# Substitutions in a nanobody modelled against a bacterial single-stranded DNA-binding protein

The starting design is a 120-residue nanobody (VHH) that sits mainly on the β-strands of its target, a single-stranded DNA-binding protein from a Deltaproteobacteria bacterium. All structures and effects described here are computed, and none is measured.

Target sequence: MFYFNRIILAGRVLENPEIRYTRKGSVVCLFSLWLKETGMKELEGVKNEFKIPIIAIGSGEDFVKAINKGDNLFVEGSLLKRIWEKEGVLKEEAVVLAKKIITIKGGKNVEPEKSG

Starting nanobody: QVQLQESGGGLVQPGGSLRLSCAASGLEDGYEYMSWYRQAPGKERELVATTDNVFGRKQYADSVKGRFTISRDNAKNTVSLQMNSLKPEDTAVYYCNLFLITADGASSYWGQGTQVTVSS

This is the structural model for those sequences.
């Protein structure tokens, strides 16, 4: 039996990450990534903008210190499901376990450089 | 090997209380959701309550809110379920579940279950 599970995303961080530590000092970082499909025709029952929760776990703090609300990230990871309650009903929610995160710098509140 | 051991089940009258406990051993370090599920005869297994080891977030099925309380002792790797104001519809086998997330992936582990019976 063979399974494959990989997800690749680029999006905007919606809130500053929540950061905690395991007993042995691994960092657990939780945040939401806002996703948008541009140029896509609107289809009934399909959202082209939505958020997805991201979990990042690592042995160092440096990778999480570079993540702030409003940042643009490239995220590669695996898709998982977690169960939680909303409005009295237990629901499944998709979450991404990040394996690689790259912060894309520039372009937020900074004017583009003019060179030619 | 990860092992989960439930305890605390039994027979109780309606309106009574029980406290379930689940002790985990053999854990690798990670982000843990520890949960209680229950299964009554002829019914599907359902999530009752869950918590995690790093944020302390707690979630409950609507049918048990205000009556059941989940708690976790991180030092002892133990999760407990305080069940108050028990009703006959709470009768089920209760299972402890550990969903462990590490940098490498996720794993799910189950205990053997403990019987809770609410009857006159």
């Amino acid at each position: 039996m063979f399974y494959f599970n990989r997800i690749i995303l680029a999006g905007r961080v919606l809130e500053n990450p929540e950061i905690r530590y395991t007993r042995k000092g691994s960092v657990v970082c939780l945040f939401s990534l806002w996703l948008k499909e541009t140029g896509m025709k609107e289809l009934e029952g399909v959202k082209n903008e939505f958020k997805i929760p991201i979990i990042a776990i690592g042995s160092g703090e440096d990778f999480v210190k570079a993540i702030n609300k409003g940042d643009n990230l490239f995220v590669e990871g695996s898709l998982l499901k977690r169960i939680w309650e909303k409005e009295g009903v237990l629901k499944e929610e998709a979450v991404v376990l990040a394996k690689k995160i790259i912060t894309i710098k520039g372009g937020k509140n900074v004017e583009p450089e003019k060179s030619g | 090997q990860v092992q989960l051991q439930e305890s605390g089940g039994g027979l109780v009258q309606p309106g009574g209380s029980l406290r379930l406990s689940c002790a985990a051993s053999g854990l690798e370090d990670g982000y843990e959701y520890m949960s209680w599920y229950r299964q009554a005869p002829g019914k599907e297994r359902e999530l009752v309550a869950t918590t995690d080891n790093v944020f302390g977030r707690k979630q409950y099925a609507d049918s048990v809110k205000g009556r059941f309380t989940i708690s976790r002792d991180n030092a002892k790797n133990t999760v407990s379920l305080q069940m108050n104001s028990l009703k006959p519809e709470d009768t089920a086998v209760y299972y402890c579940n550990l969903f462990l997330i590490t940098a490498d992936g996720a794993s799910s582990y189950w205990g053997q279950g403990t019987q809770v019976t609410v009857s006159s």

Residues are numbered sequentially along each chain, without an antibody numbering scheme. In CDR1, binder D29 hydrogen-bonds to target T22 and S26, and binder Y31 rests on target V28 and I55. CDR2 covers target E18, R20, T22, V28 and L30 and reaches target W84 and E85, with a salt bridge from binder R57 to target E18. CDR3 lies against target I57, L80, L97 and K99. In the framework, binder L47 meets target I83 and L90, and binder K65 pairs with target E85.

Each candidate is built on the incumbent, the best design so far, and compared with it. Substitutions are always in the binder.

## 1. V54→L

V54 in CDR2 lies against target R20, T22 and V28. The predicted effect of lengthening it is positive, and V54→L is carried forward. Leucine keeps the same three partners and may fill the space between them better. Elsewhere, binder Y33 gains a hydrogen bond to target R82, while binder D29 loses its bond to target S26.

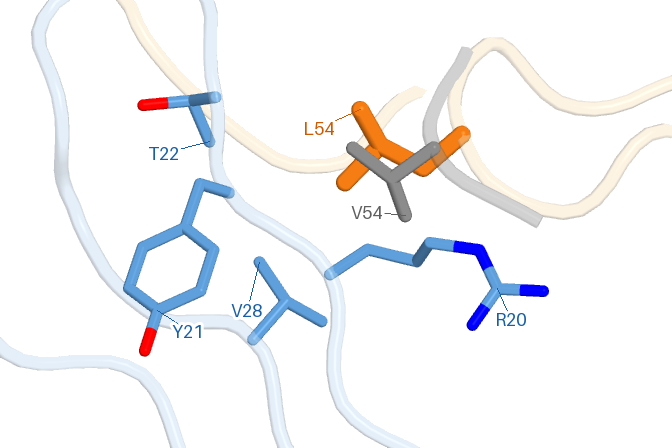
V54→L beside target R20, Y21, T22 and V28, with the old side chain in gray, the new one in orange and target residues in blue. Only one of the repeated predictions is pictured each time, with dashes for its possible hydrogen bonds; a bond that most other predictions lack is treated as absent in the text.

## 2. D29→W + Q59→F

D29 hydrogen-bonds to target T22 and touches T22 and K24. Q59 in CDR2 lies on target W84 and E85 and bonds to the E85 backbone. The pair underperforms in silico and is dropped.

Tryptophan retains only target K24, phenylalanine shifts to target L90, and binder Y33 loses its bond to target R82. Exchanging hydrogen bonds for aromatic bulk is a plausible cost, though it cannot be assigned to either substitution alone.

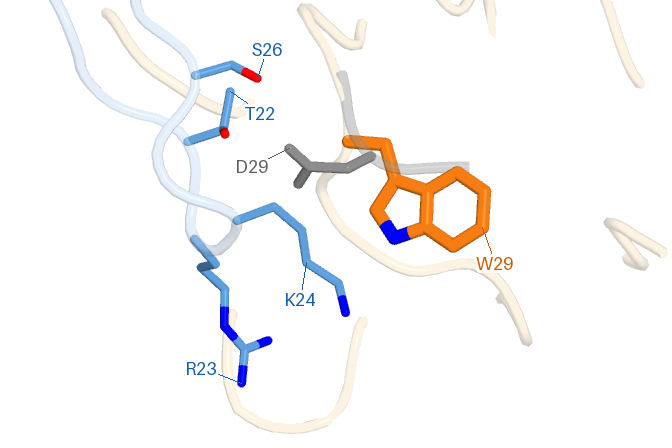
D29→W with target T22, R23, K24 and S26.

## 3. Y33→V

Y33 in CDR1 hydrogen-bonds to target R82. Shortening it has no appreciable predicted effect, so the incumbent stays. Valine makes no stable target contact, and binder R57 is no longer close to the like charge of target R82. Either the hydrogen bond is worth little, or reduced repulsion offsets its loss.

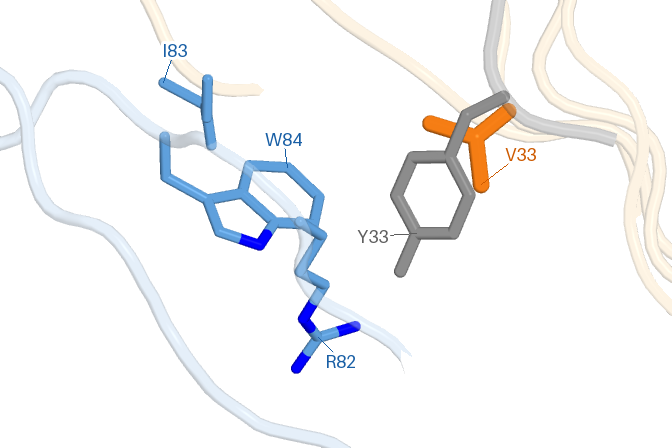
Y33→V near target R82, I83 and W84.

## 4. F99→Q

F99 in CDR3 only grazes target K81. The candidate outperforms the incumbent in silico and replaces it, carrying both V54→L and F99→Q. Glutamine has no persistent target contact, and the only addition is binder F55 against target I19. The contacts do not readily explain the gain, although a polar residue may suit this spot better than a largely unused aromatic ring.

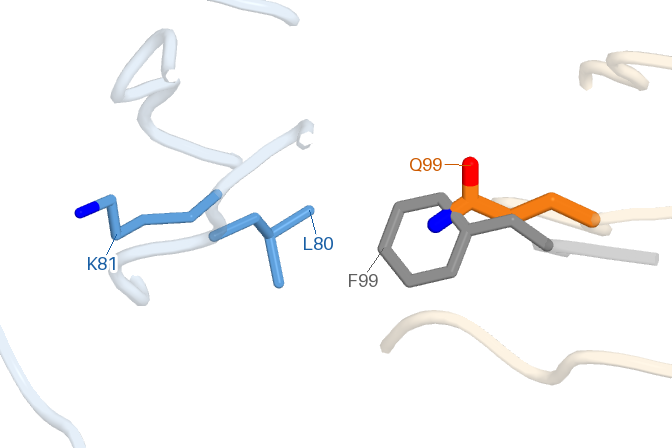
F99→Q near target L80 and K81.

## 5. Y33→F

In the new incumbent, Y33 makes only marginal contact with target R82. Removing its hydroxyl is neutral in silico, and tyrosine is kept. Phenylalanine settles against target R82, a common arrangement for a ring and an arginine. Together with the valine result, this suggests that little depends on position 33.

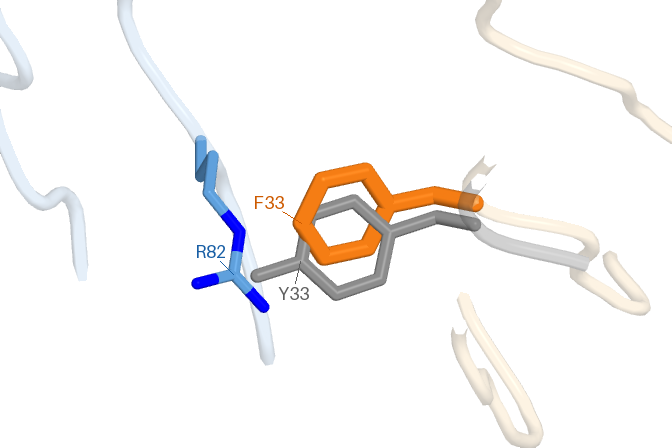
Y33→F beside target R82.

## 6. Y31→S

Y31 in CDR1 covers a hydrophobic patch formed by target V28, L30 and I55. The predicted effect is strongly negative, and the substitution is discarded.

Serine scarcely reaches target I55 and I57, probably leaving the patch uncovered. New contacts appear elsewhere, including a salt bridge from binder E32 to target R23 and a hydrogen bond from binder D29 to target S26, but they do not compensate.

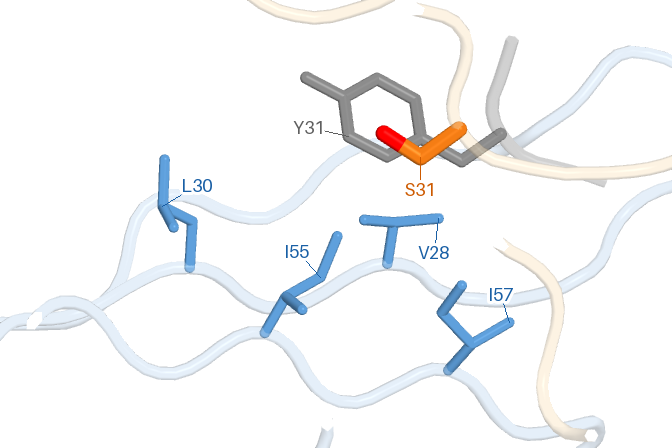
Y31→S with target V28, L30, I55 and I57.

## 7. D29→L + Y33→F

D29 now hydrogen-bonds to target T22 and to the backbone of target R23 and K24, while Y33 just brushes target R82. This candidate underperforms by a wide margin in silico and is not retained.

The model cannot place the nanobody with confidence, so no new contacts can be described. Because Y33→F alone is neutral on the same incumbent, suspicion falls on D29→L. Leucine cannot accept the hydrogen bonds that a carboxylate can take from a loop backbone.

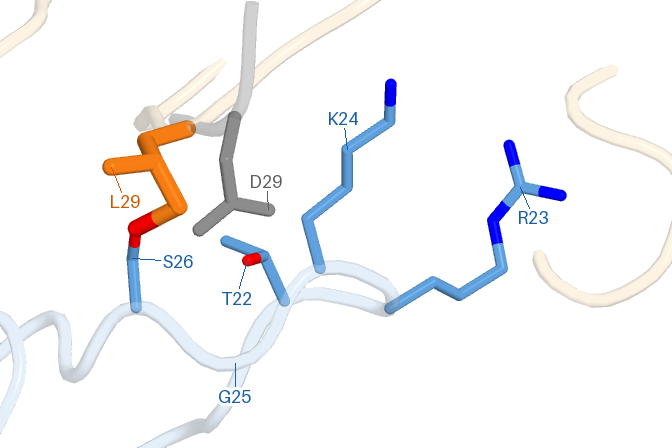
D29→L at target T22, R23, K24, G25 and S26.

## 8. G30→R

G30 in CDR1 has only a glancing contact with target T22. With arginine here, the predicted effect is negative and the incumbent stands.

The long side chain gains no real hold on target T22, although binder D29 and Y33 now lie against target R23 and R82, respectively. The contacts do not account for the loss. Glycine may permit a backbone shape that CDR1 needs.

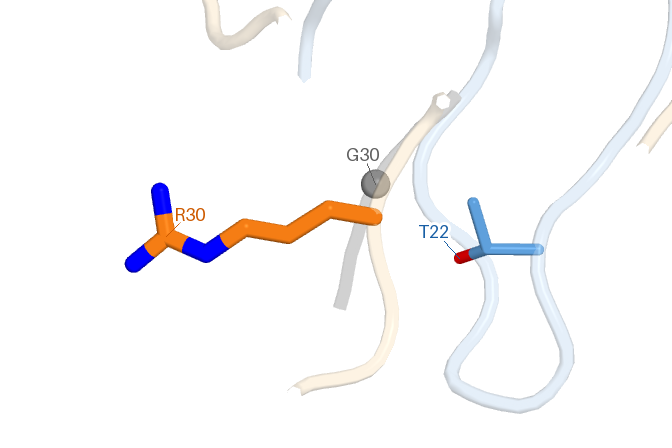
G30→R near target T22.

## 9. G30→D + Q59→R

In the incumbent, G30 grazes target T22 and Q59 only lightly meets target W84. Relative to it, the pair underperforms in silico, and neither substitution is kept.

Aspartate remains marginal at target T22, whereas arginine lies against target W84. The two effects cannot be separated, but a second setback at position 30, with the opposite charge, is consistent with a need for glycine.

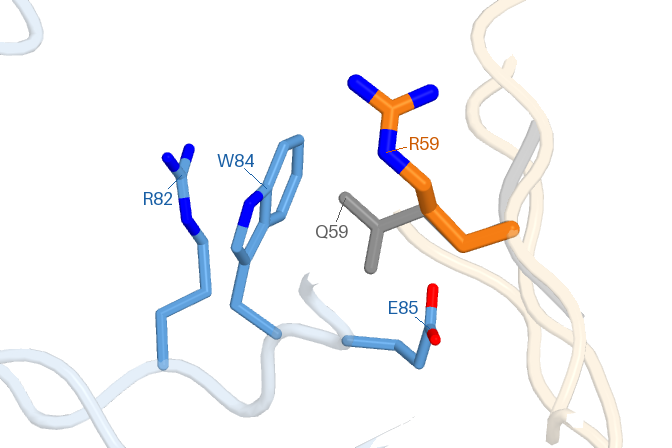
Q59→R with target R82, W84 and E85.

## 10. D104→Q

D104 in CDR3 hydrogen-bonds through its backbone to target K99. The predicted effect is negligible, leaving the incumbent in place. Glutamine preserves that bond, as expected for a main-chain interaction, so the negative charge appears dispensable. Binder F55 also loses contact with target I19 at no evident cost.

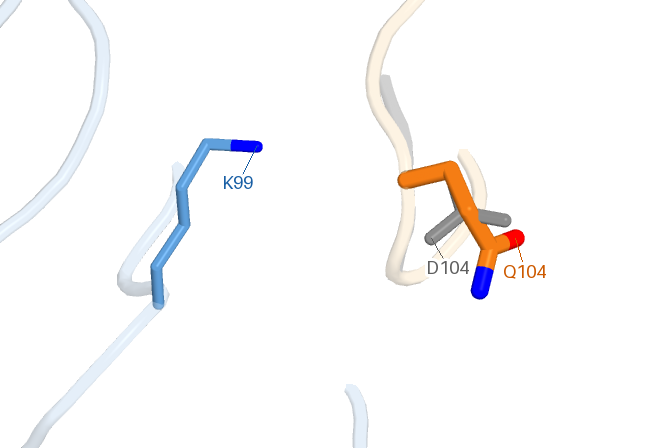
D104→Q beside target K99.

## 11. T102→I

T102 in CDR3 skims target I57 and L97. In silico the candidate is level with the incumbent, and threonine stays. Isoleucine comes into no closer contact with either residue, so its added hydrophobic surface presumably goes unused.

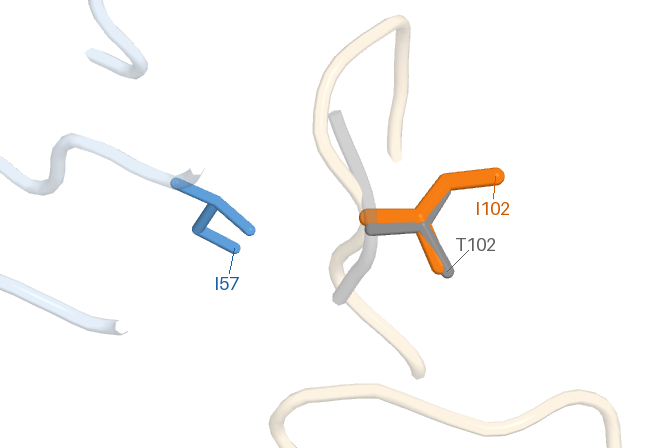
T102→I near target I57.

## 12. Y31→D + R57→G

Y31 rests on target V28, L30 and I55, and R57 in CDR2 forms the salt bridge with target E18. Their joint replacement has a large negative predicted effect and is set aside.

Aspartate pairs with target R20 and still touches V28, but gives up L30 and I55. Glycine has no lasting target contact. The neighbouring CDR2 contacts also thin out: binder L54 loses target T22 and a backbone bond to target R20, and binder F55 loses target E18. Uncovering the patch and breaking the original salt bridge may both contribute, and the new charge pair does not make up for them.

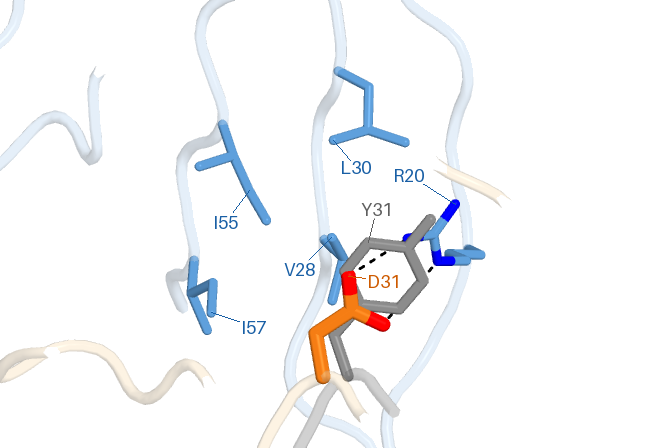
Y31→D with target R20, V28, L30, I55 and I57.

## 13. G30→H

G30 lies at the fringe of the interface, just within reach of target T22. Histidine underperforms glycine in silico and is not adopted. Its contact with target T22 is equally faint, and binder Y33 gains packing on target R82. Since basic, acidic and aromatic replacements all appear in poorer candidates, loop geometry is a likelier explanation than charge.

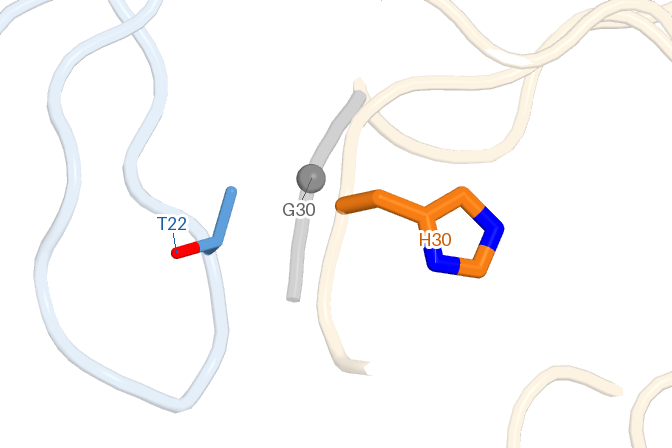
G30→H near target T22.

## 14. Q59→I + D104→E

Q59 makes slight contact with target W84, and the D104 backbone bonds to target K99. Here the predicted effect is positive, and both substitutions join V54→L and F99→Q in the incumbent.

Isoleucine sits against target W84, E85 and L90, while glutamate keeps the backbone bond. Binder Y33, T50 and R57 also gain packing on target R82, I83 and W84, respectively. A branched hydrophobic side chain plausibly suits the surface around target W84 and L90. The new contacts point toward position 59, but neither substitution is tested alone.

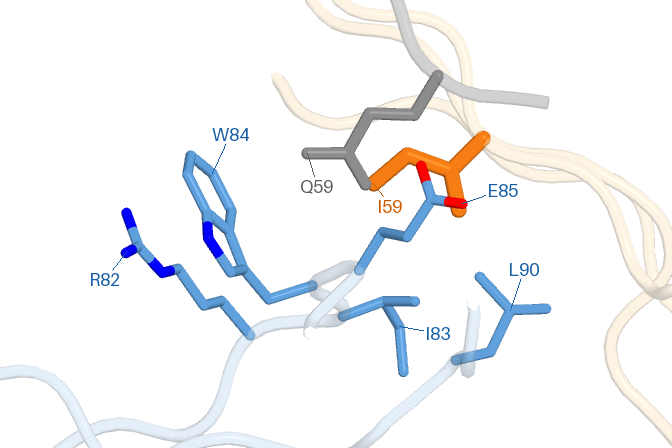
Q59→I with target R82, I83, W84, E85 and L90.

## 15. Q99→N + S108→D

In this incumbent, Q99 hydrogen-bonds to the backbone of target K81, while S108, also in CDR3, has no regular target partner. The pair makes essentially no predicted difference and is not carried forward. Neither new residue holds a target contact. The shorter amide gives up the bond to target K81, which suggests that this bond contributes little.

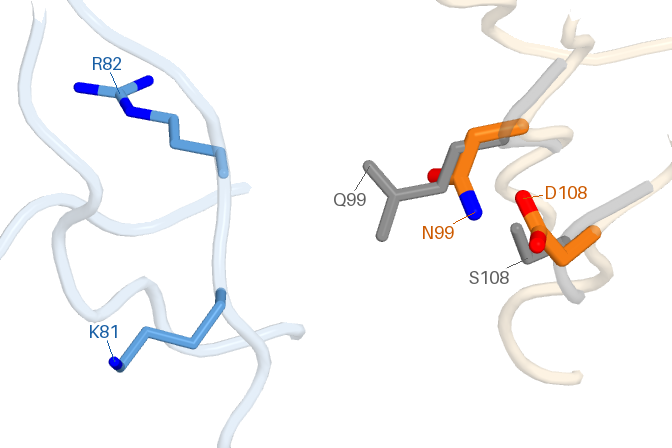
Q99→N + S108→D near target K81 and R82.

## 16. D29→H

D29 hydrogen-bonds to target T22 and the R23 and K24 backbone, and also lies against K24. The substitution has a negative predicted effect, so aspartate remains.

Histidine rests on target R23 and K24 but forms none of those bonds, and a new backbone bond from binder N74 to target R23 does not rescue it. This single substitution supports the inference from the tryptophan and leucine pairs: the basic target loop favors a small, charged hydrogen-bond acceptor.

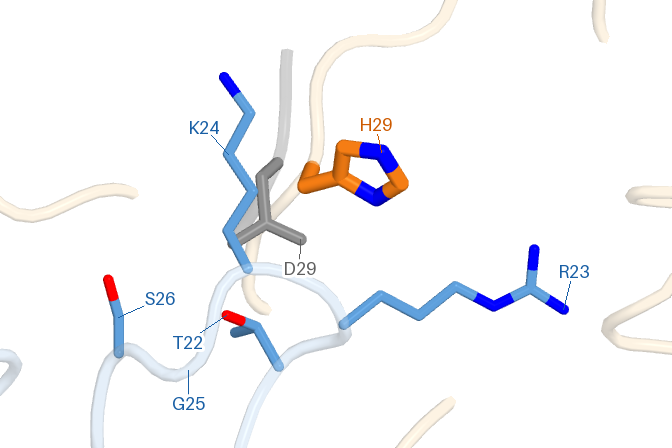
D29→H at target T22, R23, K24, G25 and S26.

## 17. Y31→I

Y31 still spans target V28, L30 and I55. In silico, isoleucine underperforms, and the incumbent is unchanged.

The new side chain touches target V28, I55 and I57 but misses L30. Binder L54 again loses target T22 and its backbone bond to target R20, and binder R72 approaches the like charge of target R23. The penalty is milder than for serine on an earlier incumbent, suggesting that hydrophobicity helps but the broad ring fits better.

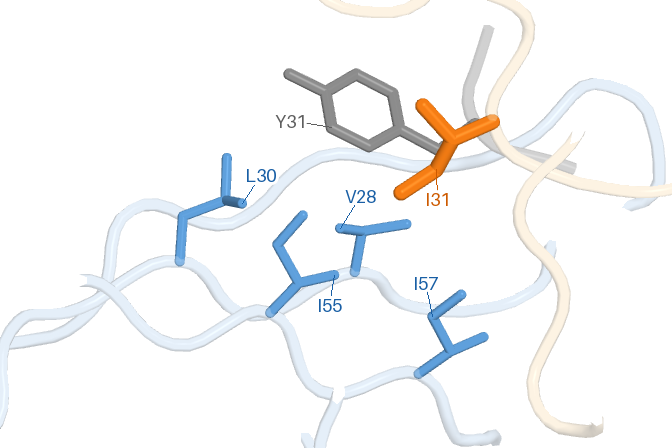
Y31→I with target V28, L30, I55 and I57.

## The final design and what the target favors

The best design is candidate 14, carrying V54→L + Q59→I + F99→Q + D104→E. It outperforms the starting nanobody by a large margin in silico, and its predicted interface is moderately confident.

Final nanobody: QVQLQESGGGLVQPGGSLRLSCAASGLEDGYEYMSWYRQAPGKERELVATTDNLFGRKIYADSVKGRFTISRDNAKNTVSLQMNSLKPEDTAVYYCNLQLITAEGASSYWGQGTQVTVSS

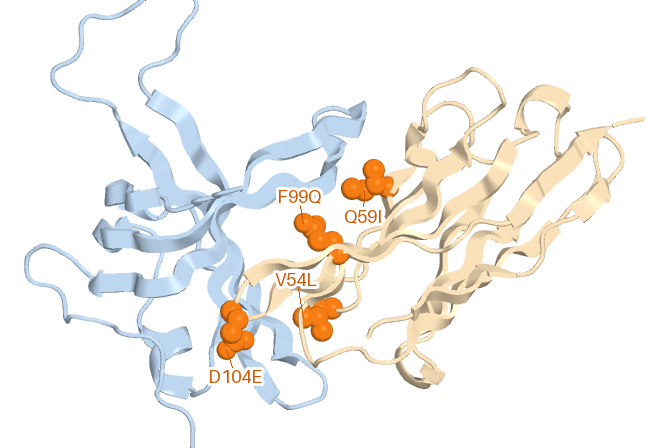
The final complex, with the target in pale blue, the binder in pale orange and side chains that differ from the start as orange spheres.

The predictions favor three features in CDR1: aspartate at 29 to hydrogen-bond with target T22, R23 and K24, glycine at 30, and tyrosine at 31 to cover target V28, L30 and I55. In CDR2, they favor leucine over valine at 54, against target R20, T22 and V28. Isoleucine at 59, against target W84, E85 and L90, is supported only in combination with glutamate at 104. In CDR3, glutamine is preferred to phenylalanine at 99, apparently without needing a specific contact.

The modelled interface also relies on hydrophobic packing by binder L47, F55 and I101, and on salt bridges from binder R57 and K65 to target E18 and E85, respectively. None of these positions is varied alone. Binder positions 33, 102 and 104 tolerate the single substitutions tried.

The predictions argue against bulky or nonpolar residues at binder position 29, any added side chain at 30, and smaller or charged replacements for the ring at 31. New contacts elsewhere do not offset those losses in any candidate tried.